# Side-chain chemistry at a minibinder interface with CheY

A binder for a site that mixes hydrophobic and charged side chains must cover the former without stranding the latter away from water. The target here, the response receiver CheY associated with MCPs of classes 40H and 40+24H, posed that problem across its helices and adjoining loops.

Target sequence: MATDPQDTAQVVIVDDEPFIRDAVVKLLACEGIAAVAAENGDECLDLLRKGFRGIILMDVMMPRRNGWQTIRAMADESLVAGNIISMLTSVDEPDEQMEGLQELVFDYITKPFDPSEMVATVRTYLGCLEQMRGGN

Starting 82-residue minibinder: SSAEDRREAIELLEELVALASAGDSDNIIERYEDLKSEVIDIYDRVDDEDDPSEDNLDLLEFLIDAIDFAIEVAERRRRARQ

Folding the sequences together gives this model.
């Protein structure tokens, strides 16, 4: 069976900090949730182009292409549908780049993370996606 | 018990995730070093138990390695600003 390993991932963490990516992926794995990491928006878009659909934990503050610019690119390529997007945000995030994109985001997770809240949110949204997909 | 040790190790992982997500600050290296010391203390305690869980020790080793990497990154960033 030639299944791409990324086809089993339920969550992508998009963050330019390598130890955050590693720690979040490990935490989710300890909770029984398969996750993959993307170092930036371009890697996230590549995953979506290859067929990833699931929970997207999207960091706002990333160099060159931030989280909002990544969501805009997702919308332009019709890659939003089938995903639930949670933004990883701080109190100081800029408002200008979110214009017209707020409706594409399900919620916000404030940094520094409450890890239990993050896991609970992911579980809830995975349940929502499973219901939509399992309704066949 | 093995289950109690696992909960404690996951709590340390949760602390790492929260700390890492807080971003850069003047005392971030000190905070990572403090967390690392706590992880090592718990590793030594767990390793000293009768029949310790290999999975629990592996998670604690992952934490030590992840914190060391975080410290290395933080130190490089501090040097680059000087």
């Amino acid at each position: 069976m030639a299944t791409d390993p990324q086809d089993t991932a339920q969550v992508v963490i998009v963050d330019d900090e390598p130890f955050i990516r590693d720690a979040v992926v490990k935490l989710l794995a300890c909770e029984g949730i398969a996750a993959v990491a993307a170092e930036n928006g371009d890697e996230c878009l590549d995953l979506l182009r290859k067929g990833f659909r699931g929970i997207i934990l999207m960091d706002v503050m990333m160099p060159r292409r931030n989280g909002w610019q990544t969501i805009r690119a997702m919308a332009d390529e019709s890659l939003v549908a089938g995903n639930i997007i949670s933004m990883l945000t701080s109190v100081d995030e800029p408002d200008e780049q979110m214009e017209g994109l707020q409706e594409l985001v399900f919620d916000y997770i404030t940094k520094p993370f409450d890890p239990s809240e993050m896991v609970a949110t992911v579980r809830t949204y995975l349940g929502c996606l499973e219901q939509m997909r399992g309704g066949n | 018990s093995s289950a109690e040790d696992r909960r404690e190790a996951i709590e340390l992982l949760e602390e790492l995730v929260a700390l890492a997500s807080a971003g850069d600050s003047d005392n971030i290296i000190e905070r990572y070093e403090d967390l690392k010391s706590e992880v090592i203390d718990i590793y030594d305690r767990v390793d000293d138990e009768d029949d310790p869980s290999e999975d629990n020790l592996d998670l604690l080793e992952f934490l030590i390695d992840a914190i060391d990497f975080a410290i290395e990154v933080a130190e490089r960033r501090r040097r680059a600003r000087q």

All structures and outcomes described here were computational predictions, not measurements. Each candidate was made from, and compared with, the best design so far, called the reference. Residues belong to the binder unless marked as the target's.

## 1. Positions 20 and 73

The candidate changing alanine 20 to tryptophan and valine 73 to leucine looked like a worse binder in the predictions. Ala20 in helix 1 had touched target Phe19 and Ile20, and Val73 in helix 3 had shared Phe19. No reliable pose emerged, perhaps because one or both larger side chains crowded that ring.

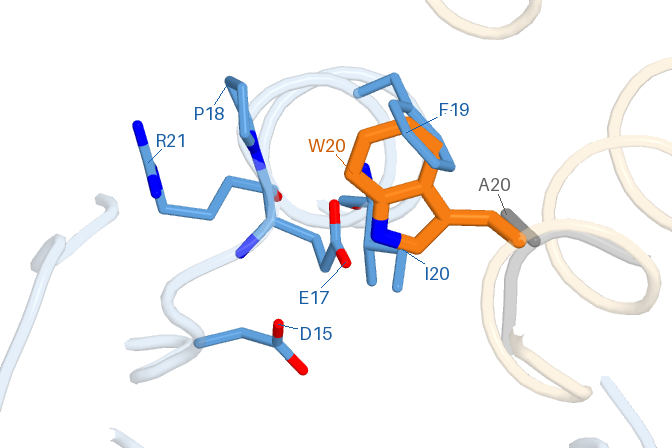
Alanine 20 to tryptophan, overlaid on the reference pose near target Phe19 and Ile20, with the old side chain gray, the new one orange and target residues blue. In every panel, a dashed line is a polar contact in that particular model; the text counts only contacts that most of the models share.

## 2. Position 62

By the model's reckoning, changing phenylalanine 62 to valine gave a far weaker binder. The ring had extended from helix 3 to target Asp22 and Lys26. The candidate's placement was uncertain, but valine was probably too short to cover that surface.

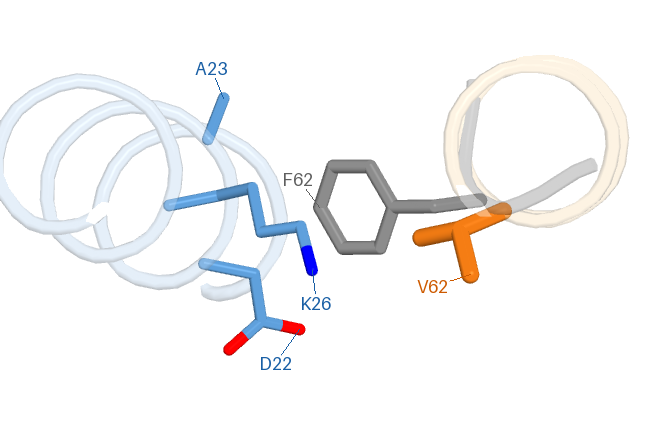
Phenylalanine 62 to valine, overlaid on the reference pose near target Asp22 and Lys26.

## 3. Positions 13 and 14

Changing leucine 13 to valine and glutamate 14 to histidine placed predicted binding below the reference. In helix 1, Leu13 had met target Ala23, Lys26 and Leu27, and Glu14 target Leu27 and Pro115. Valine may have lacked reach, although no dependable structure confirmed this.

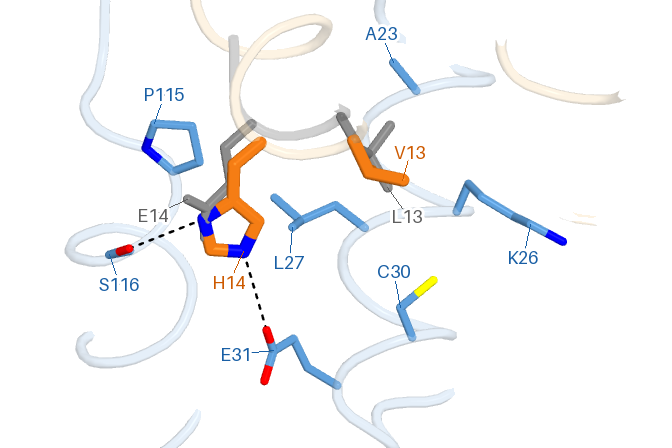
Leucine 13 to valine and glutamate 14 to histidine, near target Lys26, Leu27 and Pro115.

## 4. Positions 16 and 32

After edits of leucine 16 to isoleucine and tyrosine 32 to leucine, much weaker binding was expected. Leu16 had rested on target Ala23, while Tyr32 in helix 2 only grazed target Phe19. The new pose was unresolved, and these modest contacts did not explain so large a loss.

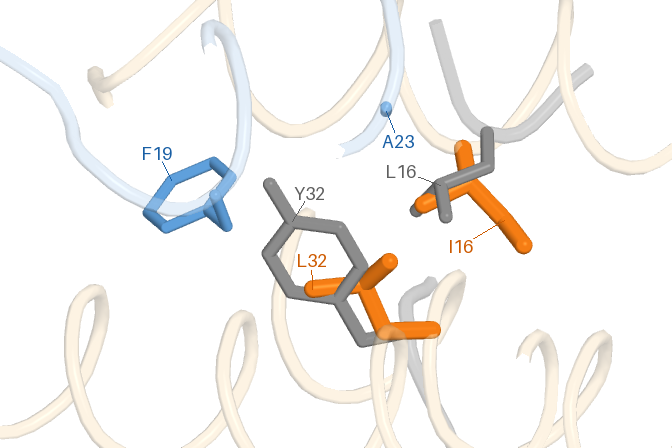
Leucine 16 to isoleucine and tyrosine 32 to leucine, overlaid on the reference pose near target Phe19 and Ala23.

## 5. Positions 10 and 32

Changing isoleucine 10 to leucine and tyrosine 32 to lysine was likely a major setback. Ile10 had lain against target Cys30, and the candidate could not be placed reliably. Altered branching there, or loss of the aromatic ring near target Phe19, may have been responsible.

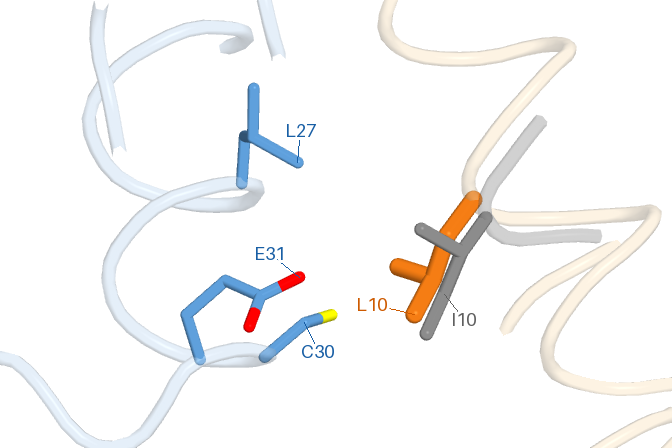
Isoleucine 10 to leucine, overlaid on the reference pose near target Cys30.

## 6. Positions 13 and 62

With leucine 13 changed to alanine and phenylalanine 62 to tyrosine, the modelled binder looked far worse. Both original residues had contacted target Lys26. No clear pose survived to distinguish lost hydrophobic bulk from the possible cost of burying a hydroxyl.

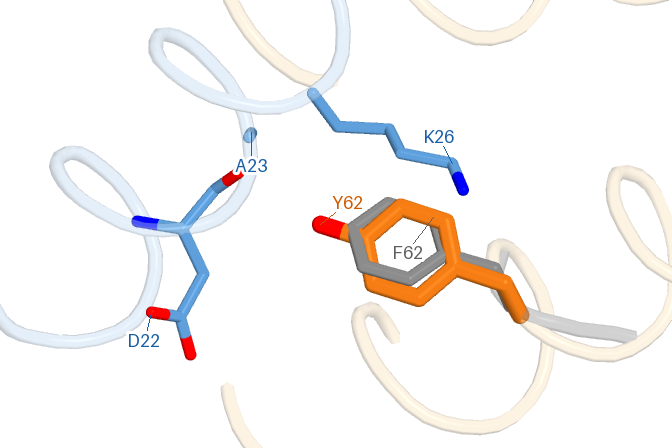
Phenylalanine 62 to tyrosine, overlaid on the reference pose near target Asp22 and Lys26.

## 7. Position 70

Changing alanine 70 to phenylalanine gave a far weaker binder, according to the model. The alanine methyl had sat against target Phe19. The candidate found no convincing placement, suggesting there was no room for another ring.

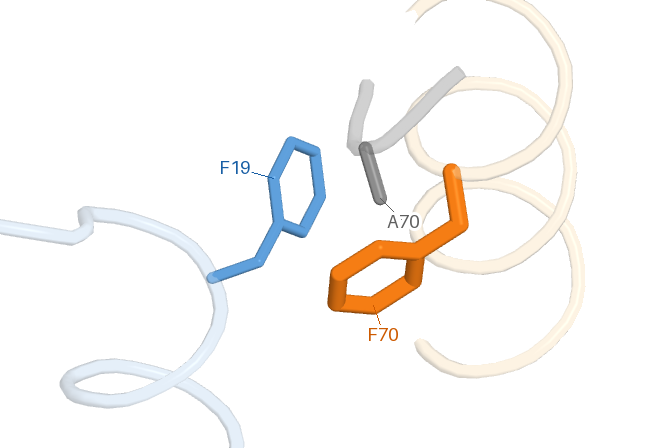
Alanine 70 to phenylalanine, beside target Phe19.

## 8. Position 69

Changing phenylalanine 69 to arginine placed predicted binding far above the reference. Phe69 in helix 3 had leaned on target Pro18 and Phe19, whereas Arg69 formed a salt bridge with target Asp22. Pairing a long cationic side chain with that carboxylate apparently outweighed the aromatic packing. This candidate became the reference.

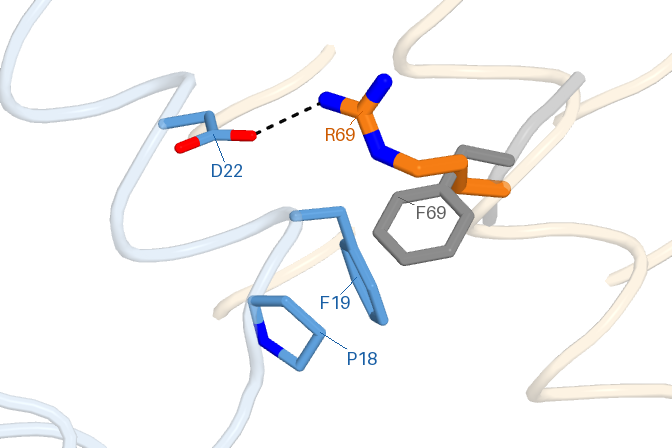
Phenylalanine 69 to arginine, near target Pro18, Phe19 and Asp22.

## 9. Positions 6 and 22

Following edits of arginine 6 to glutamate and alanine 22 to leucine, the candidate was predicted to bind less tightly. Position 6 lost its glancing contact with target Cys30, while Leu22 met target Pro112 as alanine had. These small differences left the cause unclear.

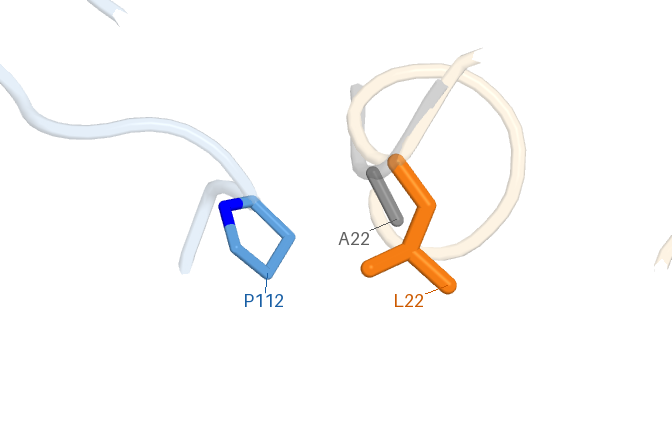
Alanine 22 to leucine, beside target Pro112.

## 10. Positions 21 and 22

Changing serine 21 to aspartate and alanine 22 to phenylalanine was likely a severe setback. Both original residues had touched target Pro112, and Ser21 had hydrogen-bonded to the backbone of target Phe113. The new pose was uncertain. Aspartate's lack of a side-chain donor and phenylalanine's bulk were both plausible causes.

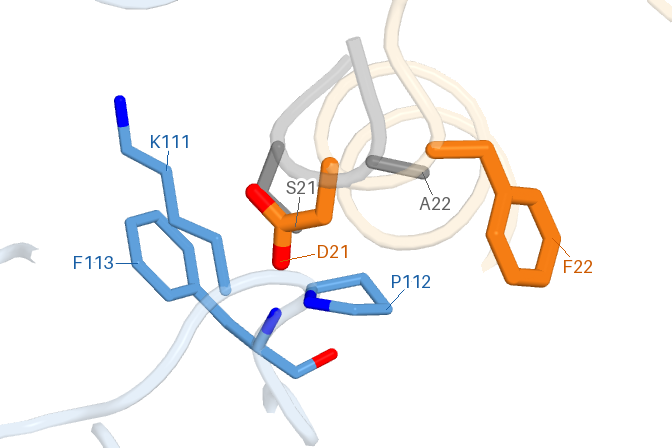
Serine 21 to aspartate and alanine 22 to phenylalanine, overlaid on the reference pose near target Pro112 and Phe113.

## 11. Positions 14 and 63

With glutamate 14 changed to lysine and leucine 63 to isoleucine, the modelled binder looked better. Glu14 had held a negative charge near target Glu31. Lys14 presumably relieved that repulsion, while still packing against target Leu27 and Pro115 and adding a hydrogen bond to target Ser116. Position 63 had no persistent target contact before or after, though an indirect contribution remained possible. Both edits were carried forward.

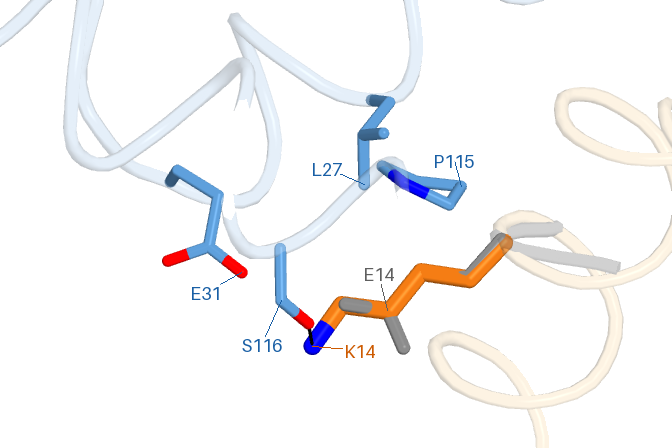
Glutamate 14 to lysine, near target Leu27, Glu31, Pro115 and Ser116.

## 12. Positions 13 and 14

By the model's estimate, changing leucine 13 to glutamate and lysine 14 to histidine gave a far weaker binder. No trustworthy pose emerged. Glutamate may have buried a charge against target Leu27, while the shorter, mostly neutral histidine may have forfeited the bond to target Ser116.

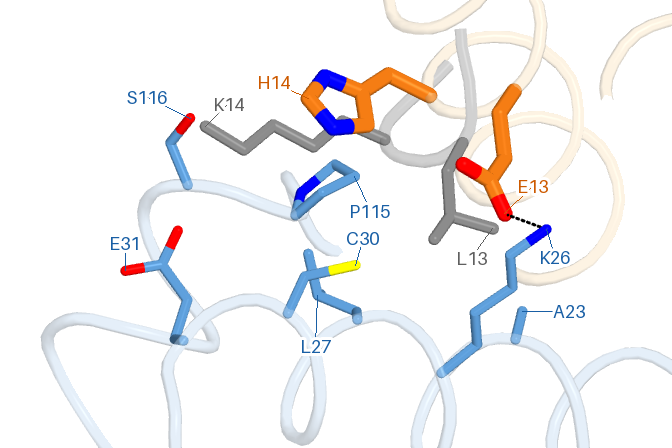
Leucine 13 to glutamate and lysine 14 to histidine, near target Leu27, Glu31 and Ser116.

## 13. Positions 14 and 66

Changing lysine 14 to arginine and alanine 66 to threonine placed computed binding above the reference. Arg14 kept lysine's contacts and added a salt bridge with target Glu31. In helix 3, Thr66 settled against target Phe19, which alanine had only brushed. Either charge pairing or fuller packing could have helped, and both edits entered the reference.

Elsewhere, Val17, Arg69 and Val73 gained contact with target Leu27, Phe19 and Glu17, respectively, while Leu13 lost target Ala23 and Ala20 lost target Ile20.

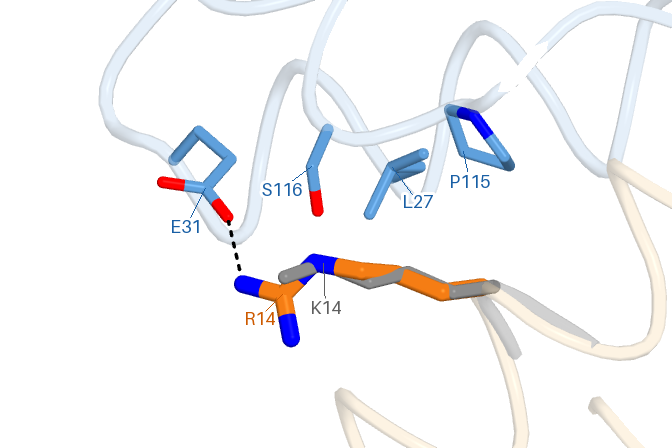
Lysine 14 to arginine, near target Leu27, Glu31, Pro115 and Ser116.

## 14. Positions 21 and 77

After edits of serine 21 to asparagine and arginine 77 to lysine, binding was expected to stay about the same. Asn21 preserved the backbone hydrogen bond to target Phe113 and added contact with target Pro112, and Arg14 gained packing against target Ser116. Lys77 lacked arginine's salt bridge to target Glu17. Gains and losses may have cancelled, and the reference was retained.

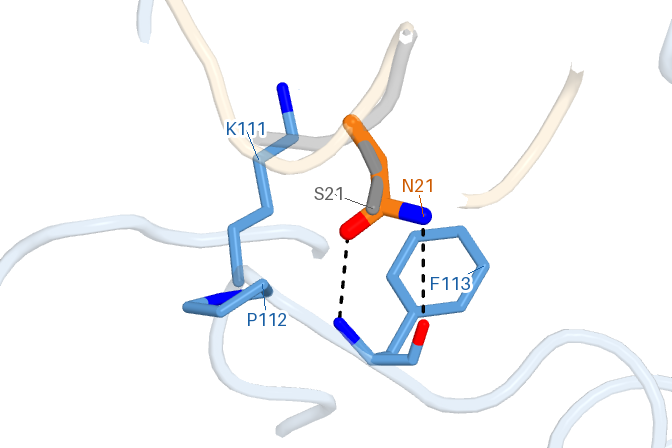
Serine 21 to asparagine, near target Pro112 and Phe113.

## 15. Positions 22 and 77

Changing alanine 22 to glycine and arginine 77 to isoleucine was likely a large setback. Gly22 scarcely reached target Pro112, and target Glu17 lost both its salt bridge and its contact with Val73. Renewed packing by Leu13, Val17 and Ala20 apparently could not compensate. Glycine may also have loosened helix 1.

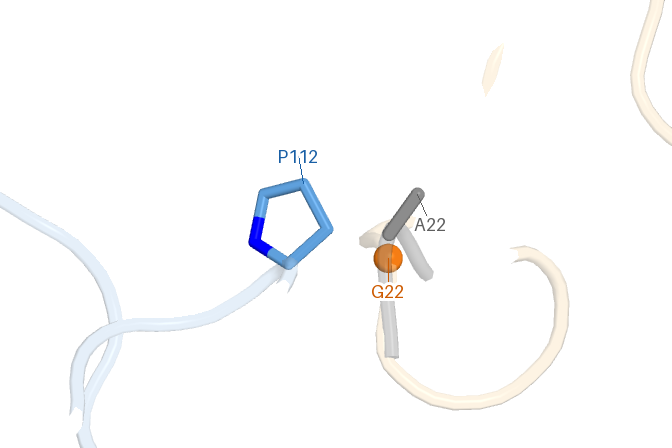
Alanine 22 to glycine, beside target Pro112.

## 16. Positions 17 and 69

The candidate changing valine 17 to tryptophan and arginine 69 to tyrosine looked far worse in the predictions. Val17 had nestled among target Ala23, Leu27, Phe113 and Pro115, a space tryptophan probably overfilled. Tyrosine also lacked the charge to pair with target Asp22, although the new arrangement remained undetermined.

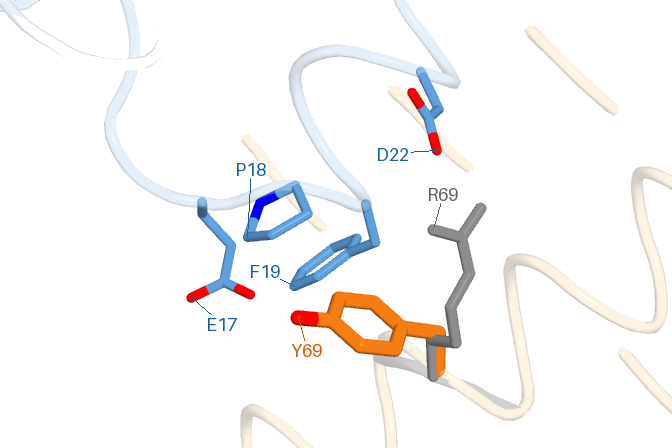
Arginine 69 to tyrosine, overlaid on the reference pose near target Phe19 and Asp22.

## 17. Position 6

By the model's reckoning, changing arginine 6 to phenylalanine gave a weaker binder. Phe6 rested on target Cys30, which arginine had only skimmed, while Val73 lost contact with target Glu17. The contacts did not clearly explain the decline, though both candidates edited here had given up a positive charge.

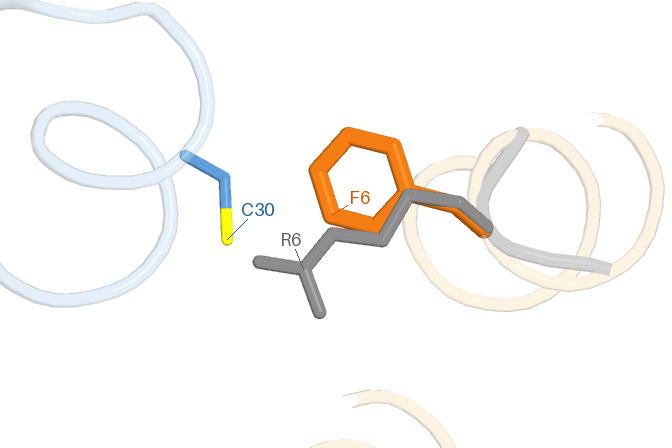
Arginine 6 to phenylalanine, beside target Cys30.

## What the predictions favored

Candidate 13 was the best overall and was predicted to bind far better than the start. It carried Arg14, Ile63, Thr66 and Arg69, and its interface was modelled with confidence.

Final sequence: SSAEDRREAIELLRELVALASAGDSDNIIERYEDLKSEVIDIYDRVDDEDDPSEDNLDLLEFIIDTIDRAIEVAERRRRARQ

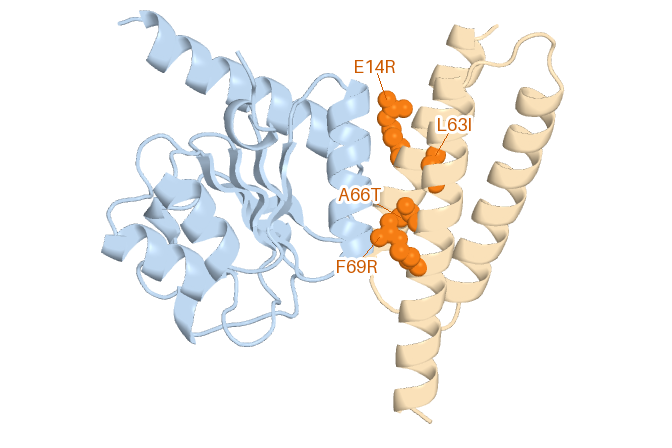
The final complex, with the target pale blue, the binder pale orange and side chains that differ from the start as orange spheres.

The predictions favored a closely fitted hydrophobic centre bordered by positive charges. Arg69 opposite target Asp22 had the clearest support, having been introduced alone. Arg14 suited target Glu31 and Ser116, although it arrived with another edit. Arg77 paired with target Glu17, but one candidate lost that bridge at no evident net cost.

At the centre, the preferred design set aliphatic Ile10, Leu13 and Val17, with aromatic Phe62, along the target helix spanning Ala23 to Cys30. Compact Ala20, Thr66, Ala70 and Val73 surrounded target Phe19. The target loop at Pro112 and Phe113 was suited by alanine at binder position 22 and a neutral hydrogen-bonding residue, serine or asparagine, at 21.

Single edits argued against valine at 62 and phenylalanine at 6 or 70. Less directly, paired edits disfavored shortening or charging Leu13, placing histidine at 14 or aspartate at 21, replacing Tyr32, and adding bulk at 17, 20 or 22.